# Mutating an antibody Fv against ClpS

The target is the bacterial ATP-dependent Clp protease adapter protein ClpS.

Target sequence: MSAMNEQDPRHQEGVAVKERPETRKPPMYQVIMHNDDYTPMEFVVGVLQVVFNKSVPVAHEIMLSVHKGGRGMCGVFPHEVAVAKMNKVHKMARANQFPLRCSVEAT

Starting Fv, numbered sequentially along each chain: VH: QVQLQQPGAELVKPGASVKLSCKASGYTSEKIPMNWVKQRPGQGLEWIGNILPIDGFINYNERFKSKATLTVDTSSSTAYMQLSSLTSDDSAVYYCARPSPRSIALAYWGQGTLVTVSA VL: EIVMTQAAPSVPVTPGESVSISCRSSKSFVYIFGITFLYWFLQRPGQSPQLLIYRVSNRHSGVPDRFSGSGSGTAFTLRISRVEAEDVGVYYCLQHLQRGYTFGAGTKLELK

In silico complex, binder last:
Amino acid sequence: MSAMNEQDPRHQEGVAVKERPETRKPPMYQVIMHNDDYTPMEFVVGVLQVVFNKSVPVAHEIMLSVHKGGRGMCGVFPHEVAVAKMNKVHKMARANQFPLRCSVEAT
Amino acid sequence: QVQLQQPGAELVKPGASVKLSCKASGYTSEKIPMNWVKQRPGQGLEWIGNILPIDGFINYNERFKSKATLTVDTSSSTAYMQLSSLTSDDSAVYYCARPSPRSIALAYWGQGTLVTVSA
Amino acid sequence: EIVMTQAAPSVPVTPGESVSISCRSSKSFVYIFGITFLYWFLQRPGQSPQLLIYRVSNRHSGVPDRFSGSGSGTAFTLRISRVEAEDVGVYYCLQHLQRGYTFGAGTKLELK
Repeated sequence: MSAMNEQDPRHQEGVAVKERPETRKPPMYQVIMHNDDYTPMEFVVGVLQVVFNKSVPVAHEIMLSVHKGGRGMCGVFPHEVAVAKMNKVHKMARANQFPLRCSVEAT
Repeated sequence: QVQLQQPGAELVKPGASVKLSCKASGYTSEKIPMNWVKQRPGQGLEWIGNILPIDGFINYNERFKSKATLTVDTSSSTAYMQLSSLTSDDSAVYYCARPSPRSIALAYWGQGTLVTVSA
Repeated sequence: EIVMTQAAPSVPVTPGESVSISCRSSKSFVYIFGITFLYWFLQRPGQSPQLLIYRVSNRHSGVPDRFSGSGSGTAFTLRISRVEAEDVGVYYCLQHLQRGYTFGAGTKLELK
């Protein structure tokens, strides 16, 4: 009759391995808007206002960063939220026949 | 300069299908939508739909949703439109067209492919 | 569904005359972020259509300034001042809605 070892799998379940604690804040992701030279500047400004709650002046500055610099940072969010905002941008753009694209990138 | 190359004509029988091509030259257009437009002889222009090559999203005019299938081959910079179950009503010129960087509209047009559906 | 109406199928003109071509939508657009996506095209005999005007009033690159667009709501106008013989052809308005494009039936500009 074999005795059960106190070191059976339940000691490794969950957090059995101890490491130096990582930060407990959720990882944050930036949503990046990319230039395509075809999507109207006014549509970009409108999307930034509706999807990312930017004021008109801030939305214009981001739009100019996209137009002149090729990319603009729309906001920083937890991963699920960043993906949802990116998808909303794509859905709005495609419904209006625009190729506007965002990506979700680690910070 | 962007140019859109289309074959000049296709002769097809009723009930068949035809696959029309539109080859872009000048530079890659992975992000640029390709539009298709129908024009019957002596008639106006009808928008069929477009395809956005980067993610394959397609917008169809509801009138053409069961008639036309849009695809793209990005490796050859060629867009395709397949027309199915052809009838005499499908005899027309079919244009491909796409936007320019500044105008956001259909600024570049192919010369059109004349499709003739004849017994 | 929105219907784009160009009430005049043909407009006779003498070179040097000014002319207006009308386009009406069956109902007012819902503007996308303050943008009215209304376009004008010219198709000359035997040619593909060419873009003239985008977003109601903006001339496409290379289009002479004798072409101008205007309008709002349901009514839009293309004006051609000092018509030239090369302006002969069929003029189409095009609207851009959230789910596609709709052309007007066209207005043929003809020399008298």

All structures and outcomes here are computed predictions, and no binding was measured.

1. Heavy N50E ranks far worse than the starting design. The asparagine, in CDR-H2, rests against target Q97. The mutant cannot be placed reliably on the target, so there are no new contacts to explain the result. A longer, charged side chain may fit poorly where a small neutral amide sits, and N50 stays.

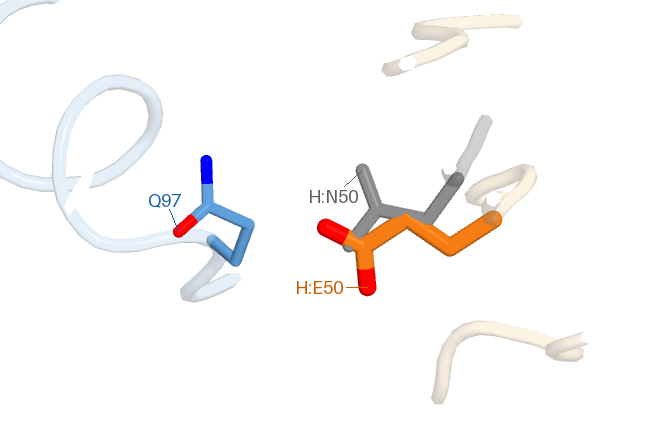
Heavy N50E beside target Q97, with the old side chain in gray, the new one in orange and the target in blue. Throughout, dashed lines are the polar contacts of just the one model drawn; the description keeps to bonds found in a majority of the models.

2. Light Y101E leaves predicted affinity about where it starts. Tyrosine and glutamate alike only graze target Q97 from CDR-L3. Elsewhere, light I35 and H96 lose their packing on target F43 and F98, respectively, and the light Q98 backbone loses its hydrogen bond to target Q97. These losses carry no evident net cost, but the mutation is not kept.

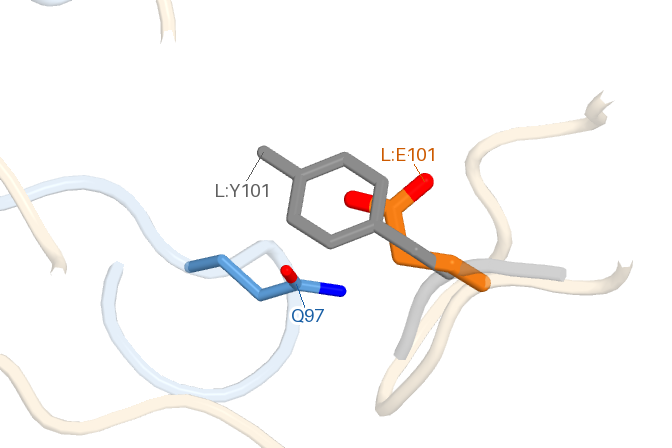
Light Y101E beside target Q97.

3. Heavy D55N/S100D is strongly disfavored by the calculation. D55 in CDR-H2 forms a salt bridge with target R94, which the neutral asparagine hardly reaches. In CDR-H3, position 100 gives up a faint contact with target Y38. Light H96 also leaves target F98, and light Q98 loses its backbone hydrogen bond. The broken charge pair is a plausible cause, although neither mutation is tested alone. Both are dropped.

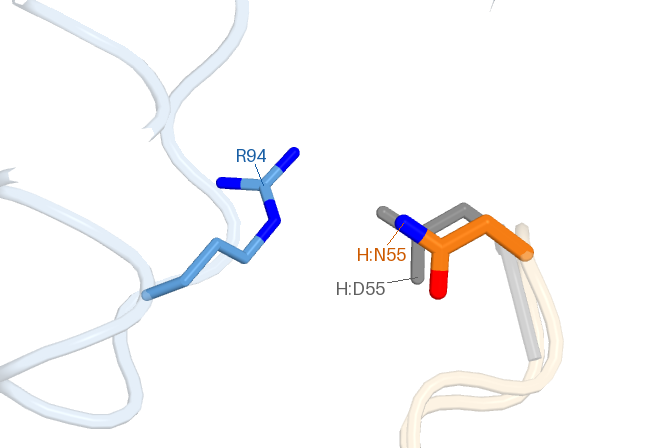
Heavy D55N near target R94, with the old binder laid onto the new pose.

4. Heavy P33F outperforms the starting design in silico. The CDR-H1 proline scarcely meets target Q97, whereas phenylalanine packs against target R94, Q97 and F98. New hydrogen bonds join heavy R98 to target Y38, heavy S103 to that tyrosine's backbone, and the backbones of heavy R102 and target D37. Heavy I104 leaves target P40, and light I35 leaves target F43. The ring probably fills space that proline leaves open, and this mutant becomes the best design so far.

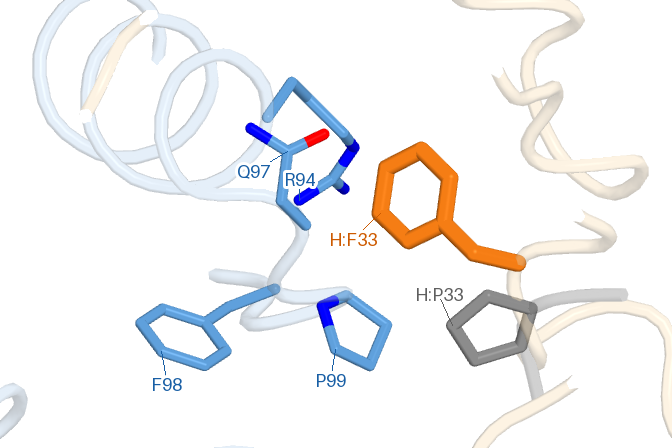
Heavy P33F among target R94, Q97, F98 and P99.

5. Heavy S100D/R102L/S103A ranks level with the best design so far. In CDR-H3, L102 and A103 make no lasting contact, giving up the hydrogen bonds to the backbone of target D37 and Y38. New packing may compensate: heavy P101 meets target D37, and heavy I104 meets target P40 and F98. Heavy D100, like the serine, only brushes target Y38, and its tolerance here points toward D55N as the problem in mutant 3. None of these mutations is carried forward.

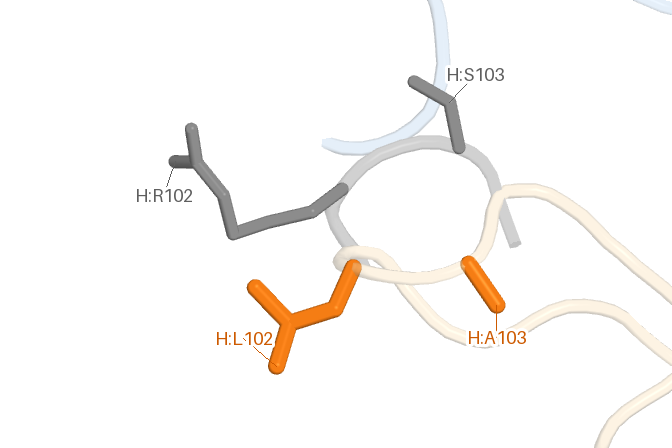
Heavy S103A and R102L, with the old binder laid onto the new pose and no target residue close enough to draw.

6. Heavy Y27V/F57Y/P101Y is neither favored nor disfavored by the calculation. Position 27 in CDR-H1 loses a marginal contact with target Y38, and either aromatic ring at 57 in CDR-H2 lies against target R94. In CDR-H3, tyrosine at 101 packs against target D37, where proline meets target Y38. Among other shifts, heavy F33 trades target Q97 and F98 for Y38. Packing seems to be redistributed without net gain, and the mutant is set aside.

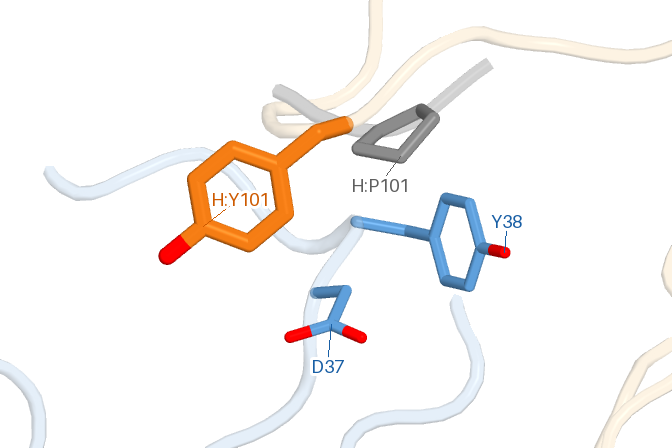
Heavy P101Y beside target D37 and Y38.

7. Heavy K31L/I54E/S103Y has about the same predicted affinity as the best design so far. From previously glancing positions, L31 in CDR-H1 packs against target P99 and E54 in CDR-H2 forms a salt bridge with target R101. Y103 in CDR-H3 spreads over target Y38, T39 and P40 but lacks the serine's hydrogen bond. That loss, or the cost of removing water from charged groups, may offset the added contacts. The mutations are not retained.

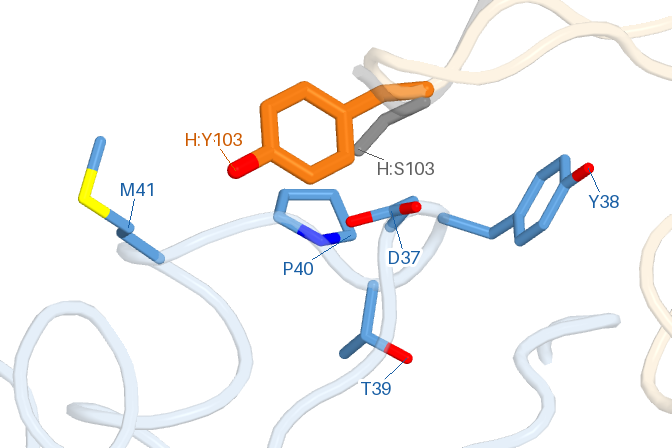
Heavy S103Y with target D37, Y38, T39, P40 and M41.

8. Heavy I54L with light H96R/R99S is superior by the score. In CDR-L3, H96 hydrogen-bonds to the backbone of target N96 and packs against target F98. Arginine keeps these contacts while also packing on target Q97 and bonding to its backbone, plausibly because its long side chain can offer donors to neighboring carbonyls. Heavy 54 and light 99 remain peripheral. Heavy K31 and I104 gain packing, while heavy N59, R98 and S103 lose hydrogen bonds. No single mutation can be credited, and all three are carried forward.

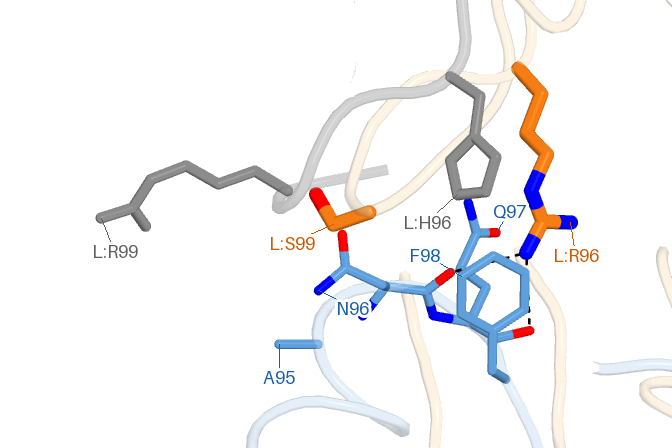
Light H96R and R99S along target A95, N96, Q97 and F98.

9. Light Q98G/Y101N ranks better than the best design so far. In CDR-L3, N101 hydrogen-bonds to target Q97, which tyrosine, like the earlier glutamate, only skims. G98 gives up packing on target N96 but keeps the backbone hydrogen bond to target Q97. Light S99 gains a backbone-to-backbone bond with target A95, while light R96 leaves target F98 and light L97 loses its backbone bond to target Q97. Glycine may let the loop settle while the short amide finds a partner, and the pair is adopted together.

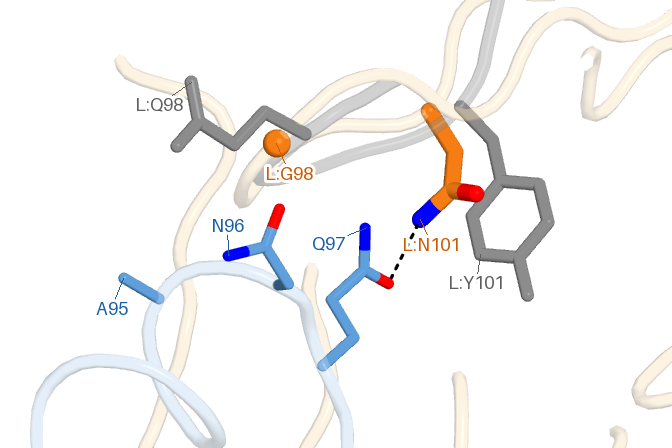
Light Q98G and Y101N near target A95, N96 and Q97.

10. Heavy L52Q with light F33L/N101T gives much lower predicted affinity. Glutamine in CDR-H2 adds a hydrogen bond to target R94 but loses the leucine's packing on target P99. Light F33 in CDR-L1 covers target E42, F43 and G46 on a helix, whereas leucine reaches only E42. Light T101 loses the hydrogen bond to target Q97, and heavy K31 loses its hold on target N35 and P99. Any of these losses could contribute, and the mutant is discarded.

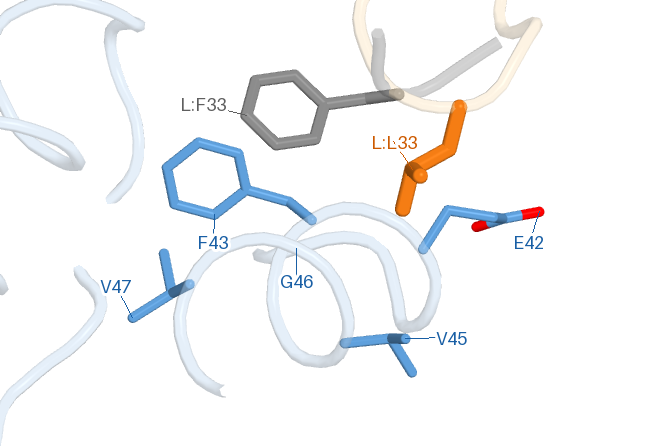
Light F33L with target E42, F43, V45, G46 and V47.

11. Heavy P99A/S100R with light S99G underperforms by a wide margin in silico. Heavy P99 in CDR-H3 sits against target Y38, which alanine hardly touches, and heavy R100 gains nothing over serine. Light G99 preserves the backbone bond with target A95, but heavy K31 loses its bond to the backbone of target N35. The contact changes are modest for so large a drop, so looser loops or the added charge may also matter. None of the mutations is kept.

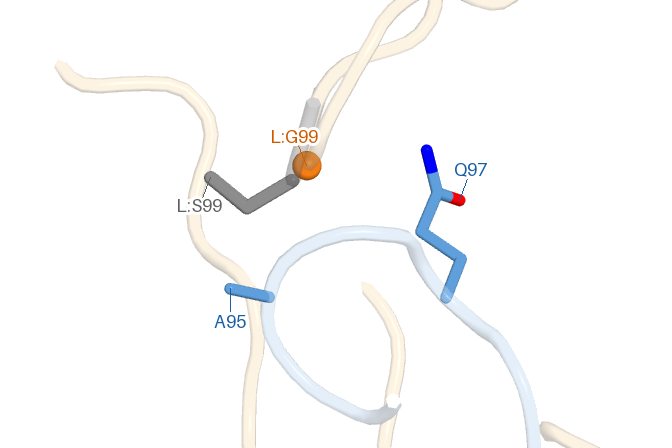
Light S99G near target A95 and Q97.

12. Heavy L54F with light R55T/G98T is inferior by the score. Heavy F54 packs against target R101, as leucine does in the best design so far. Light 55 in CDR-L2 loses a slight contact with target P40, and light T98 keeps the backbone bond to target Q97, now joined by light L97. The mutated sites explain little, although heavy K31 again loses target N35 and P99. The design stays as it is.

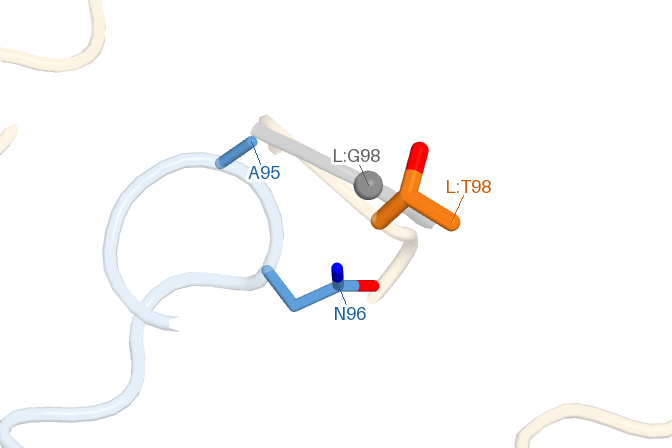
Light G98T beside target A95 and N96.

13. Heavy N50L/P101I ranks far worse. In the best design so far, heavy N50 hydrogen-bonds to target Q97, and leucine can only pack there. Heavy I101 keeps the proline's contact with target Y38 and adds target D37. Light R96 bonds to the target Q97 side chain but releases the backbone of target N96 and Q97. Disturbing this polar network may cost more than the new contacts return, and both mutations are dropped.

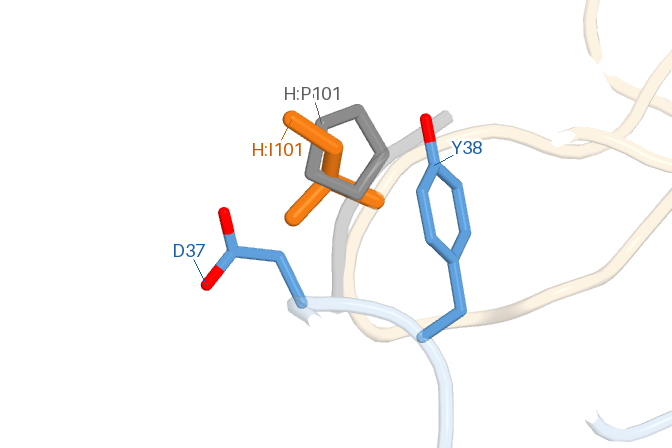
Heavy P101I beside target D37 and Y38.

14. Heavy N50Y with light Y31R/G98W is heavily disfavored by the calculation. Heavy Y50 packs against target Q97 and bonds to the backbone of target R94, replacing the asparagine's bond to Q97. Light W98 loses the backbone bond to that same glutamine, and light R31 in CDR-L1 loses the tyrosine's faint contact with target N96. Light I32 gains packing, but heavy I104 leaves target Y38. The bulky rings may crowd the site around target Q97, and the mutant is rejected.

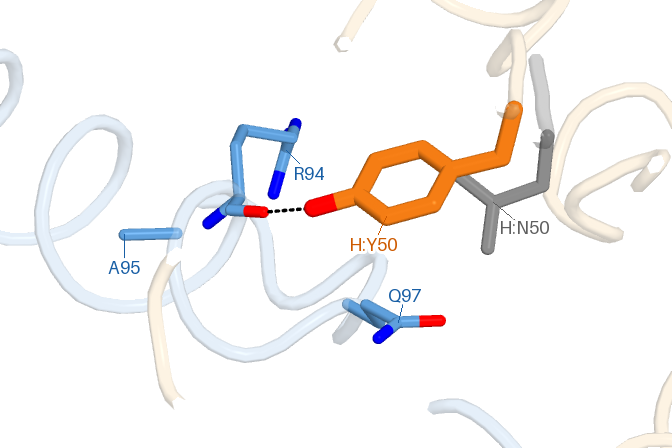
Heavy N50Y with target R94, A95 and Q97.

15. Heavy S100N leaves predicted affinity essentially unchanged. Both small polar side chains sit at the fringe of target Y38, and no other contact changes. This CDR-H3 position appears to contribute little directly, so serine stays.

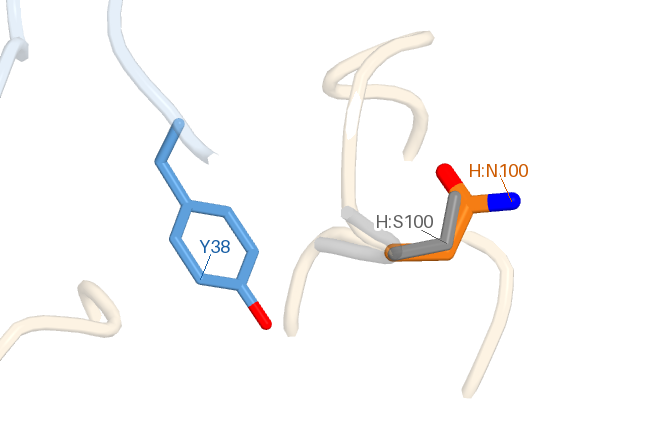
Heavy S100N beside target Y38.

16. Heavy F33Q with light G98A underperforms the best design so far in silico. Glutamine still packs against target Q97 and adds a hydrogen bond to its backbone, but the aromatic contact with target F98 disappears. Light A98 loses its backbone bond to target Q97, although light L97 gains one, and light S99 loses its bond with target A95. The missing ring, the less flexible loop or both may be responsible, and neither mutation is kept.

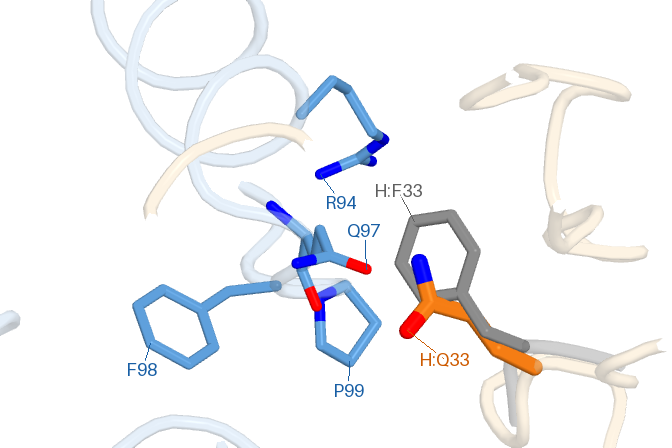
Heavy F33Q among target R94, Q97, F98 and P99.

The best design overall is mutant 9, which carries heavy P33F/I54L and light H96R/Q98G/R99S/Y101N. It ranks far better than the start, and its interface is predicted with confidence.

Final Fv: VH: QVQLQQPGAELVKPGASVKLSCKASGYTSEKIFMNWVKQRPGQGLEWIGNILPLDGFINYNERFKSKATLTVDTSSSTAYMQLSSLTSDDSAVYYCARPSPRSIALAYWGQGTLVTVSA VL: EIVMTQAAPSVPVTPGESVSISCRSSKSFVYIFGITFLYWFLQRPGQSPQLLIYRVSNRHSGVPDRFSGSGSGTAFTLRISRVEAEDVGVYYCLQRLGSGNTFGAGTKLELK

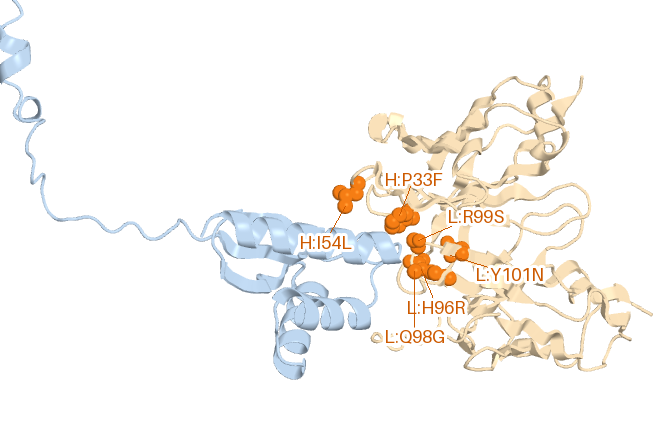
The whole final complex, with the target in pale blue, the binder in pale orange and the side chains that differ from the start as orange spheres.

Against ClpS, the predictions favor a hydrogen-bond network centered on the loop residue target Q97. Short neutral amides at heavy 50 and light 101 bond to it, and arginine at light 96 reaches the backbone of target N96 and Q97. The backbone of light G98, S99 and G100 completes the network at target A95 and Q97.

Around this polar center, the predictions favor aromatic and nonpolar packing. Heavy F33 meets target Q97 and F98, light F37 meets target F98, and light F33 covers the target helix at E42, F43 and G46. Heavy I32, P99, P101 and I104 surround target Y38. Target R94 is best served by a negative charge at heavy 55, flanked by leucine at heavy 52 and an aromatic ring at heavy 57.

The changes to avoid are charged, nonpolar or bulky replacements for heavy N50, loss of the heavy D55 charge, loss of the F33 ring on either chain, and replacement of heavy L52, heavy P99 or light G98. Most of these warnings come from combined mutations, so the individual blame is uncertain. Extra contacts from heavy 31, 54 and 103 bring no predicted gain when introduced together, which suggests that fitting the target loop around Q97 and F98 matters more than simply enlarging the interface.